Side-chain changes in a minibinder against a Thalassoglobus neptunius protein

The target was the PEP-CTERM protein-sorting domain-containing protein of Thalassoglobus neptunius.

Target sequence: MVIAENALSIVSFGAAVFDTVDRAQSFTATQSGKLTTIELQLWRNPTGNPSDDLSVSLTTLNGAGLPDLTGVLASRTVGALDIPTDGFSTNFTSVDFSSSMIDLIAGEMYAIVLTSNTGSTPDWYLWSTSELNPYADGVSFFGIGVLSPIPGQDSGFRVNAASVVPEPASAFLMLTGVCGVGLLRRRSRTR

Starting minibinder sequence: GKIPLSEEDIEEGKKEFEEFLKLHKKREKLKPLSLEEIVNVVKNPGEPFEHDENLTVTSLYDEDKNTFTVVLIDLSLPSKGVLQFQFKRLSR

Folding the sequences together gives this model.
Amino acid sequence: MVIAENALSIVSFGAAVFDTVDRAQSFTATQSGKLTTIELQLWRNPTGNPSDDLSVSLTTLNGAGLPDLTGVLASRTVGALDIPTDGFSTNFTSVDFSSSMIDLIAGEMYAIVLTSNTGSTPDWYLWSTSELNPYADGVSFFGIGVLSPIPGQDSGFRVNAASVVPEPASAFLMLTGVCGVGLLRRRSRTR
Amino acid sequence: GKIPLSEEDIEEGKKEFEEFLKLHKKREKLKPLSLEEIVNVVKNPGEPFEHDENLTVTSLYDEDKNTFTVVLIDLSLPSKGVLQFQFKRLSR
Repeated sequence: MVIAENALSIVSFGAAVFDTVDRAQSFTATQSGKLTTIELQLWRNPTGNPSDDLSVSLTTLNGAGLPDLTGVLASRTVGALDIPTDGFSTNFTSVDFSSSMIDLIAGEMYAIVLTSNTGSTPDWYLWSTSELNPYADGVSFFGIGVLSPIPGQDSGFRVNAASVVPEPASAFLMLTGVCGVGLLRRRSRTR
Repeated sequence: GKIPLSEEDIEEGKKEFEEFLKLHKKREKLKPLSLEEIVNVVKNPGEPFEHDENLTVTSLYDEDKNTFTVVLIDLSLPSKGVLQFQFKRLSR
């Protein structure tokens, strides 16, 4: 199920990610679920030869609403060969986080952080970004060592999660109630 | 190589360039670009024009779509990235 998305149909520019430029996009989870994939609208220059992979991290936010780099929940890498070379791409590159064991909580905010140690143009990675279609439930960030909000733009992403089978409070209460109260046994017994 | 541009081509490019500048008005690095520079870049697809150390402009021509693409590589902080605008070639 889609937890949050900003699926761009119009790309204003490719926002560069390389050894002196980090980027992030925050989002609000619309439903609770176990993270499965993060999809990103990425591209790179067909003549480029990136010297490092793209790192994709999921973080919490700090009290100021900035990506909390001490709160990194999981990280993955994407190889250059998995990133399309079609400029201003609206195609999604999928990053598998299903093994991360991360539970996203409805109404909470998270940040997708992109970093790489590759060189500048033409060897950098580009995150499709729009200045026309603001994403109301998140903020875009840019930084050299520190991530700061950039108003008026948002990058292309989709976050997917699976339903979790929680230990529901009612199941925990039922186990406690079976030991102490027995209300659920009454329902099942009389039928 | 080299592509001759008609008055119609230049007027179409001017319209798209002006809309592009309005869209990106927060990008101070783009303000010194002139229409004359853009026209010269479009006449010479694939030949980069280094406006300064932080802004390179080039163009591509797609014969199948009769479309010019002007590509701008902006190395200035904080906006490092790639921008573009496109316009149709109206002459043949």

Every structure and outcome below reflects a computed view of the interface, not a laboratory measurement.

Variant 1. K80P was compared with the starting design, and its predicted binding was judged far better. In a binder loop, Lys80 had lain against target Phe18 and made backbone hydrogen bonds to Ala16 and Arg23. Pro80 kept those bonds and packed against target Val21 and Phe142 instead, while binder Ser79 gained a hydrogen bond to Arg23. Proline probably suited this nonpolar patch and stiffened the loop in a useful shape. The variant became the incumbent.

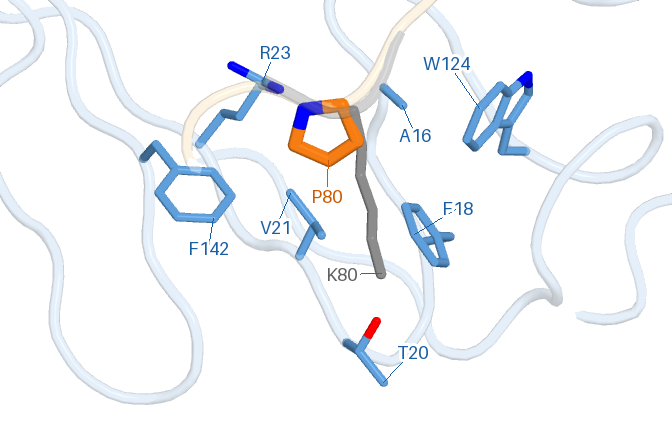
K80P near target Ala16, Phe18, Val21, Arg23 and Phe142, with the old side chain gray, the new one orange and target residues blue. Only one of the repeated predictions is pictured each time, with dashes for its possible hydrogen bonds; a bond that most other predictions lack is treated as absent in the text.

Variant 2. With I73Y/P78A in place, predicted binding was weaker than for the incumbent. Ile73, on the binder's third strand, had rested on target Thr121 and Trp124, whereas tyrosine only grazed them and Asn45. In the nearby loop, Ala78 retained little of proline's contact with target Phe142, and binder Leu77 also left that ring. New packing by binder Arg27 and Leu75 apparently did not compensate. Either change could have been responsible, and neither was kept.

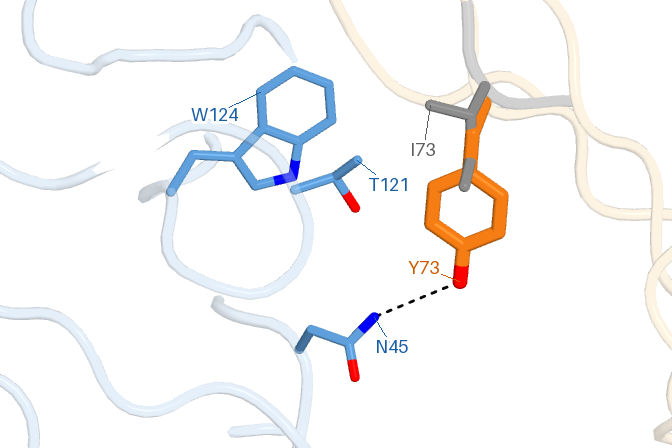
I73Y beside target Asn45, Thr121 and Trp124.

Variant 3. For Q84V, the predicted effect on binding was a decrease. Valine, on the binder's fourth strand, still lay against target Phe88 as glutamine had, but binder Leu77 lost its packing on target Phe142. The local contacts offered no clear explanation, and Gln84 was retained.

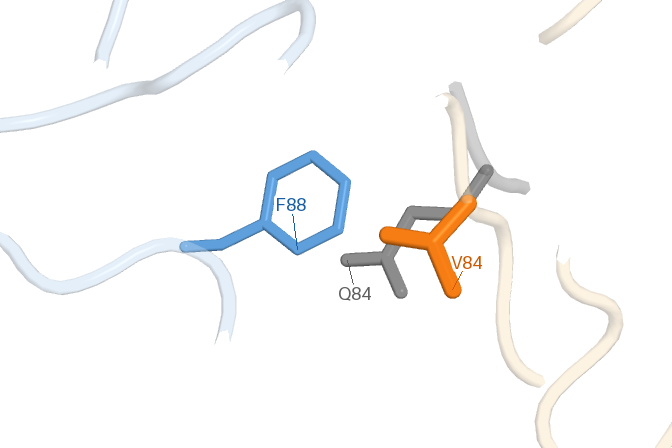
Q84V beside target Phe88.

Variant 4. Against the incumbent, I73L/L75K ranked far lower for predicted binding. Leu73 kept isoleucine's contact with target Trp124 but not with Thr121. Binder loop residue Leu75 had also covered Trp124, while lysine found no stable partner. Stripping nonpolar cover from the tryptophan was a plausible cause, although the two changes were not separated. Both were discarded.

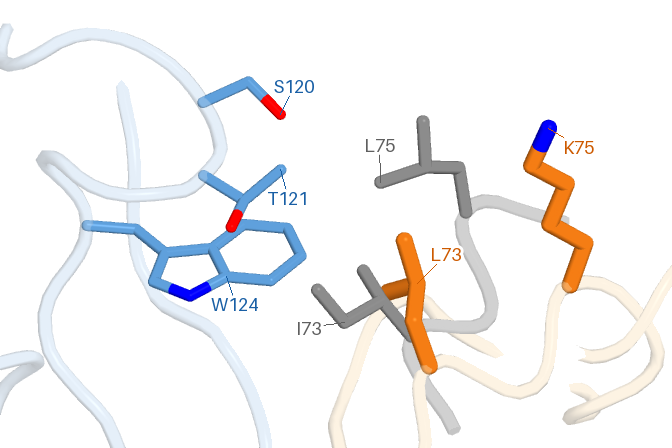
I73L/L75K near target Ser120, Thr121 and Trp124.

Variant 5. Under I73F/S79F, modelled binding deteriorated relative to the incumbent. Phe73 gave up isoleucine's packing on target Trp124 and only brushed Asn45 and Thr121. In the binder loop, Phe79 exchanged serine's hydrogen bond to target Arg23 for nonpolar contact with Ile150. The pair left the cost of each change unresolved and was not carried forward.

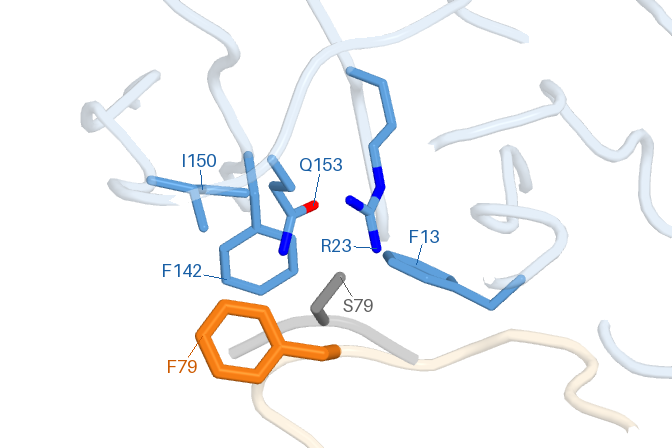
S79F among target Phe13, Arg23, Phe142, Ile150 and Gln153.

Variant 6. I73F alone was assessed against the incumbent, and its predicted binding was judged far worse. The ring made only glancing contact with target Asn45, Thr121 and Trp124, and the binder shifted on the target. As with tyrosine, a large, flat side chain seemed unable to sit where the branched isoleucine had. The milder loss in variant 5 suggested that Phe79 had, if anything, softened the effect. Ile73 stayed.

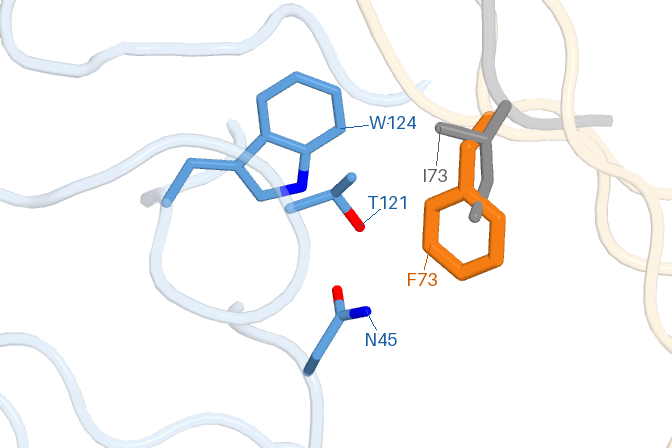
I73F beside target Asn45, Thr121 and Trp124.

Variant 7. With H24K/P80N in place, binding was predicted to be far weaker than for the incumbent. His24, in the binder's first helix, had been only lightly in touch with target Ser12 and Glu131, while Pro80 had supplied backbone hydrogen bonds and packing on Val21 and Phe142. The variant could not be placed reliably on the target, so its contacts were unknown. Loss of the proline was a reasonable suspect, but Lys24 could also have contributed. Neither change was adopted.

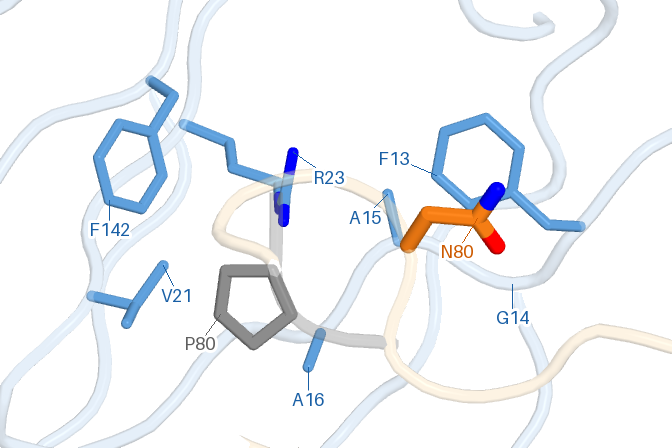
P80N, with the variant laid onto the earlier design's pose, near target Ala16, Val21, Arg23 and Phe142.

Variant 8. For G81E, the computed effect on binding was a large decrease. Gly81, on the binder's fourth strand, had sat close to target Gly14, Ala16 and Trp124 with little direct contact. Glutamate lay against target Phe13 instead, and its surroundings rearranged: binder Val82 lost Phe88, Leu77 lost Phe142, and Pro80 met Trp124. Elsewhere, binder Arg27 formed a salt bridge with target Glu131 and Leu60 reached Pro46, without rescuing the variant. Glycine was kept; its lack of a side chain probably let the binder and target strands approach closely.

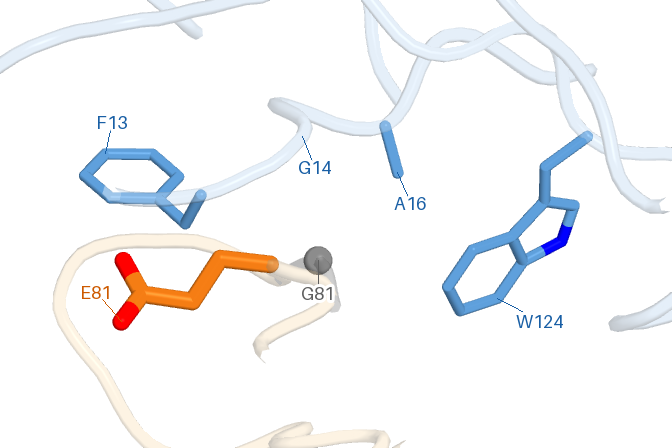
G81E near target Phe13, Gly14, Ala16 and Trp124.

Variant 9. Set against the incumbent, R27M ranked far lower for predicted binding. Arg27, in a loop after the binder's first helix, had only skimmed target Phe13, and methionine held no lasting contact. Binder Leu23 also lost its packing on target Leu132, and Ser79 its hydrogen bond to Arg23. Arginine's own light contact did not explain so large a loss, though its charge may have helped orient this region near target Glu131. It was retained.

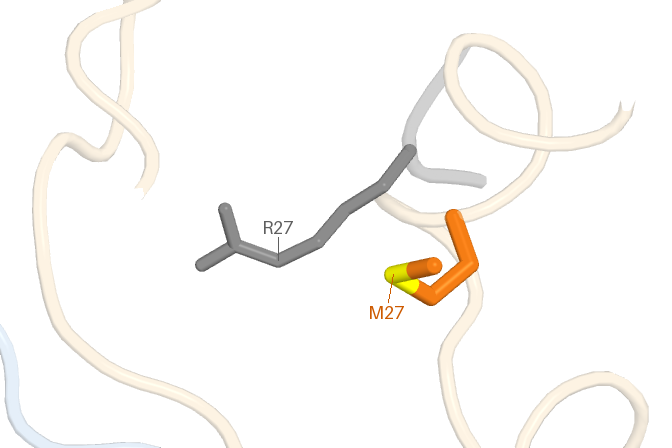
R27M, with the old binder laid onto the new pose and no target residue close enough to be drawn.

Variant 10. Under I73S, predicted binding declined from that of the incumbent. The small, polar serine scarcely reached target Thr121 and Trp124, against which isoleucine had packed. Together with the aromatic replacements, this suggested that the site needed both nonpolar bulk and a particular shape. The change was dropped.

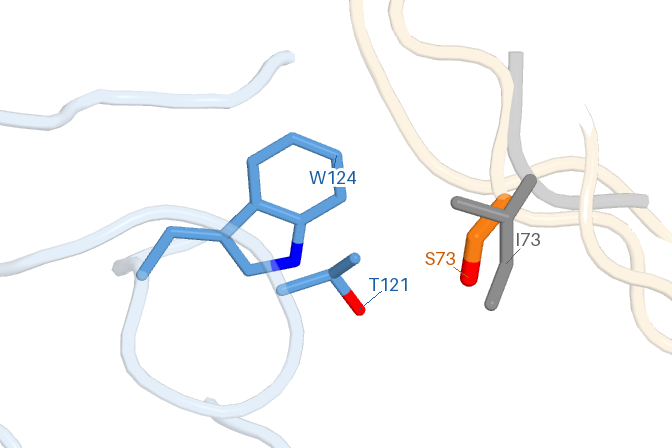
I73S beside target Thr121 and Trp124.

Variant 11. P80E was compared with the incumbent, and its modelled binding was judged far worse. As in the variant carrying Asn80, no dependable placement emerged, but this time the change at position 80 stood alone. Glutamate removed the ring that had restrained the loop and brought a negative charge toward target Val21 and Phe142. Either effect could have unsettled the backbone hydrogen bonds to target Ala16 and Arg23. Pro80 remained.

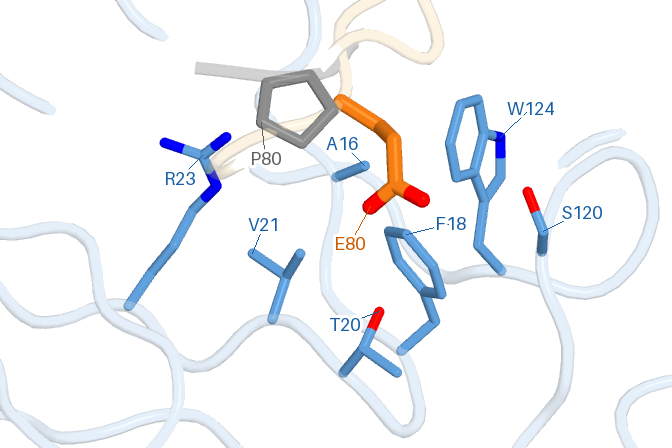
P80E, with the variant laid onto the earlier design's pose, near target Ala16, Phe18, Val21 and Arg23.

Variant 12. With L75F in place, predicted binding was far weaker than for the incumbent. Phenylalanine kept leucine's packing on target Trp124 and added Thr121, while binder Arg27 gained a salt bridge with target Glu131. These apparent gains did not account for the outcome, and showed that additional contact need not mean a better prediction. Leu75 was kept.

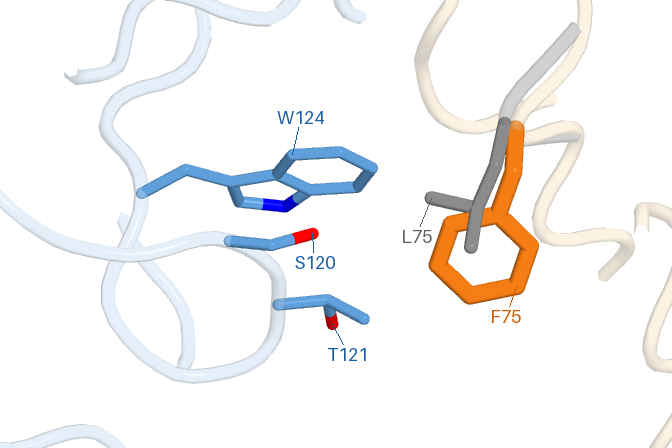
L75F near target Ser120, Thr121 and Trp124.

Variant 13. For S79M, the predicted effect on binding was essentially none. Like Phe79 earlier, methionine traded serine's hydrogen bond to target Arg23 for packing against Ile150. The nonpolar contact may have roughly offset the polar one, implying some tolerance at this loop position. The incumbent was unchanged.

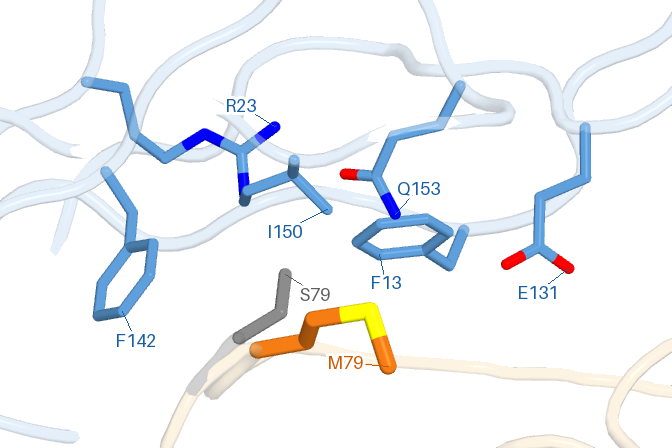
S79M among target Phe13, Arg23, Phe142, Ile150 and Gln153.

Variant 14. Relative to the incumbent, L83F/Q84V ranked far lower for predicted binding. Both fourth-strand positions kept their target partners, Phe13 for residue 83 and Phe88 for residue 84, so the contacts left the loss unexplained. Q84V alone had cost less, which suggested that the bulkier Phe83 added a penalty in this pairing. Neither change was kept.

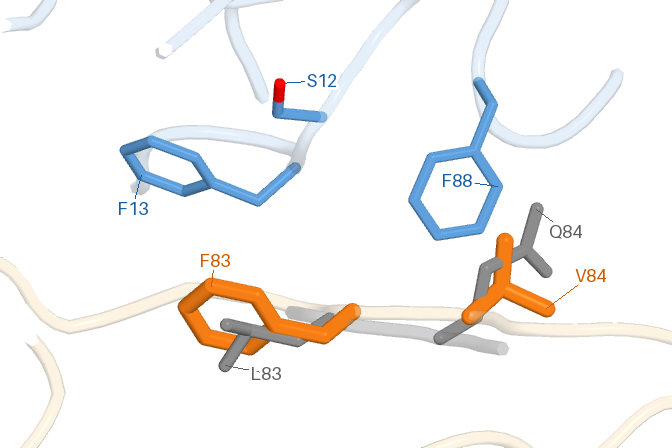
L83F/Q84V near target Ser12, Phe13 and Phe88.

Variant 15. Under L77F/S79A, computed binding fell far below that of the incumbent. Binder Leu77 had packed against target Phe142 and Ile144, whereas phenylalanine held only Phe142. Ala79 made just a faint contact with Phe142, and both Ser79's hydrogen bond and Pro80's backbone bond to target Arg23 disappeared. Unlike methionine, alanine offered little in exchange, which may have mattered, but its share could not be separated from that of Phe77. The pair was discarded.

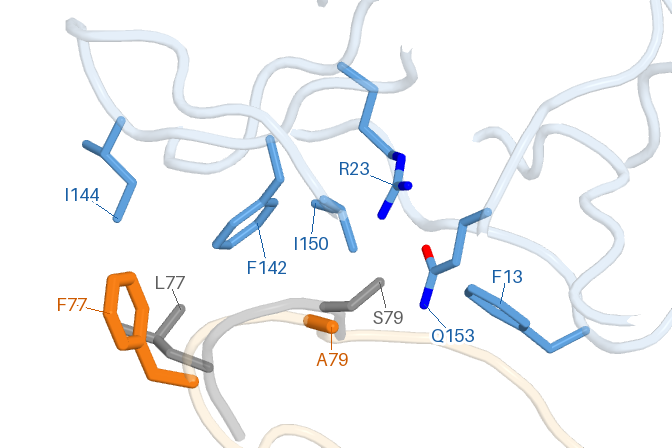
L77F/S79A near target Arg23, Phe142, Ile144 and Ile150.

Variant 16. P78D/S79N was assessed against the incumbent, and its predicted binding was judged better. Asn79 preserved serine's hydrogen bond to target Arg23, added one to Gln153 and lay against Phe13. Binder Arg27 also settled on Phe13 and formed a salt bridge with target Glu131. Meanwhile, Asp78 kept little of proline's contact with target Phe142, and binder Leu77 lost its packing there. An amide can both donate and accept hydrogen bonds, so the wider polar network may have outweighed those losses, although neither change was tested alone. Both joined K80P in the new incumbent.

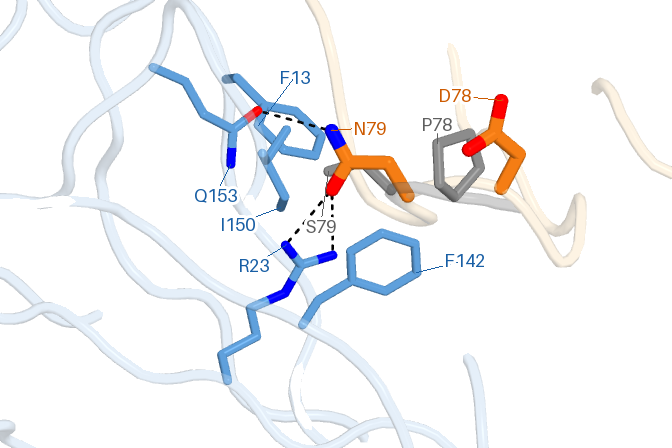
P78D/S79N among target Phe13, Arg23, Phe142, Ile150 and Gln153.

Variant 17. With Q84V/L90K in place, predicted binding was far weaker than for the new incumbent. Val84 kept glutamine's contact with target Phe88 and added Ser12, and binder Thr69 also reached Phe88. Position 90, in the binder's terminal loop, had no persistent target contact as either leucine or lysine. Binder Arg27 lost its salt bridge with target Glu131, which may have contributed. The decline agreed with the other Val84 variants, but an indirect effect of Lys90 could not be excluded. Neither change was adopted.

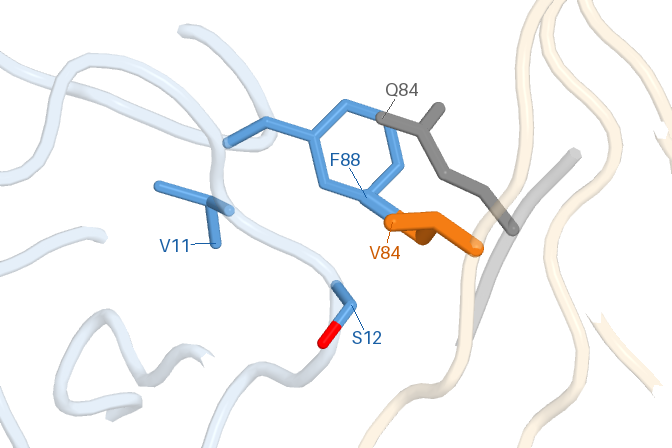
Q84V near target Val11, Ser12 and Phe88.

The best design overall was variant 16, which carried P78D/S79N/K80P. Its interface was modelled with confidence, and its predicted binding was far better than that of the starting design.

Final sequence: GKIPLSEEDIEEGKKEFEEFLKLHKKREKLKPLSLEEIVNVVKNPGEPFEHDENLTVTSLYDEDKNTFTVVLIDLSLDNPGVLQFQFKRLSR

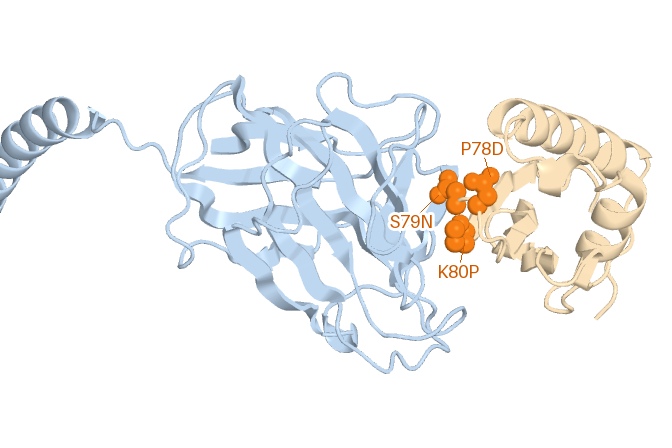
The final complex, with the target pale blue, the binder pale orange and side chains that differ from the start shown as orange spheres.

The predictions favored a binder that paired its backbone with target Gly14 and Ala16, through Val82 and Pro80 respectively. Proline was the best residue tried at position 80, resting on target Phe18 and Val21 in the final model, and glycine was preferred to glutamate at 81. Val82, never varied, packed among target Trp43, Phe88, Trp124 and Leu126. Branched aliphatic side chains were favored around this core, with Ile73 and Leu75 on target Thr121 and Trp124, and Leu83 on Phe13. Gln84 was preferred to valine beside target Phe88.

Polar groups were favored at the margins. Asn79, introduced together with Asp78, linked target Arg23 and Gln153, while binder His24 and Arg27 engaged target Glu131, near the contact between binder Leu23 and target Leu132. The predictions argued against aromatic rings at binder positions 73 and 75, serine at 73, glutamate at 80 or 81, methionine at 27 and valine at 84. Phenylalanine at 77 or 83 and lysine at 75 also fared poorly, though only in combination with other changes.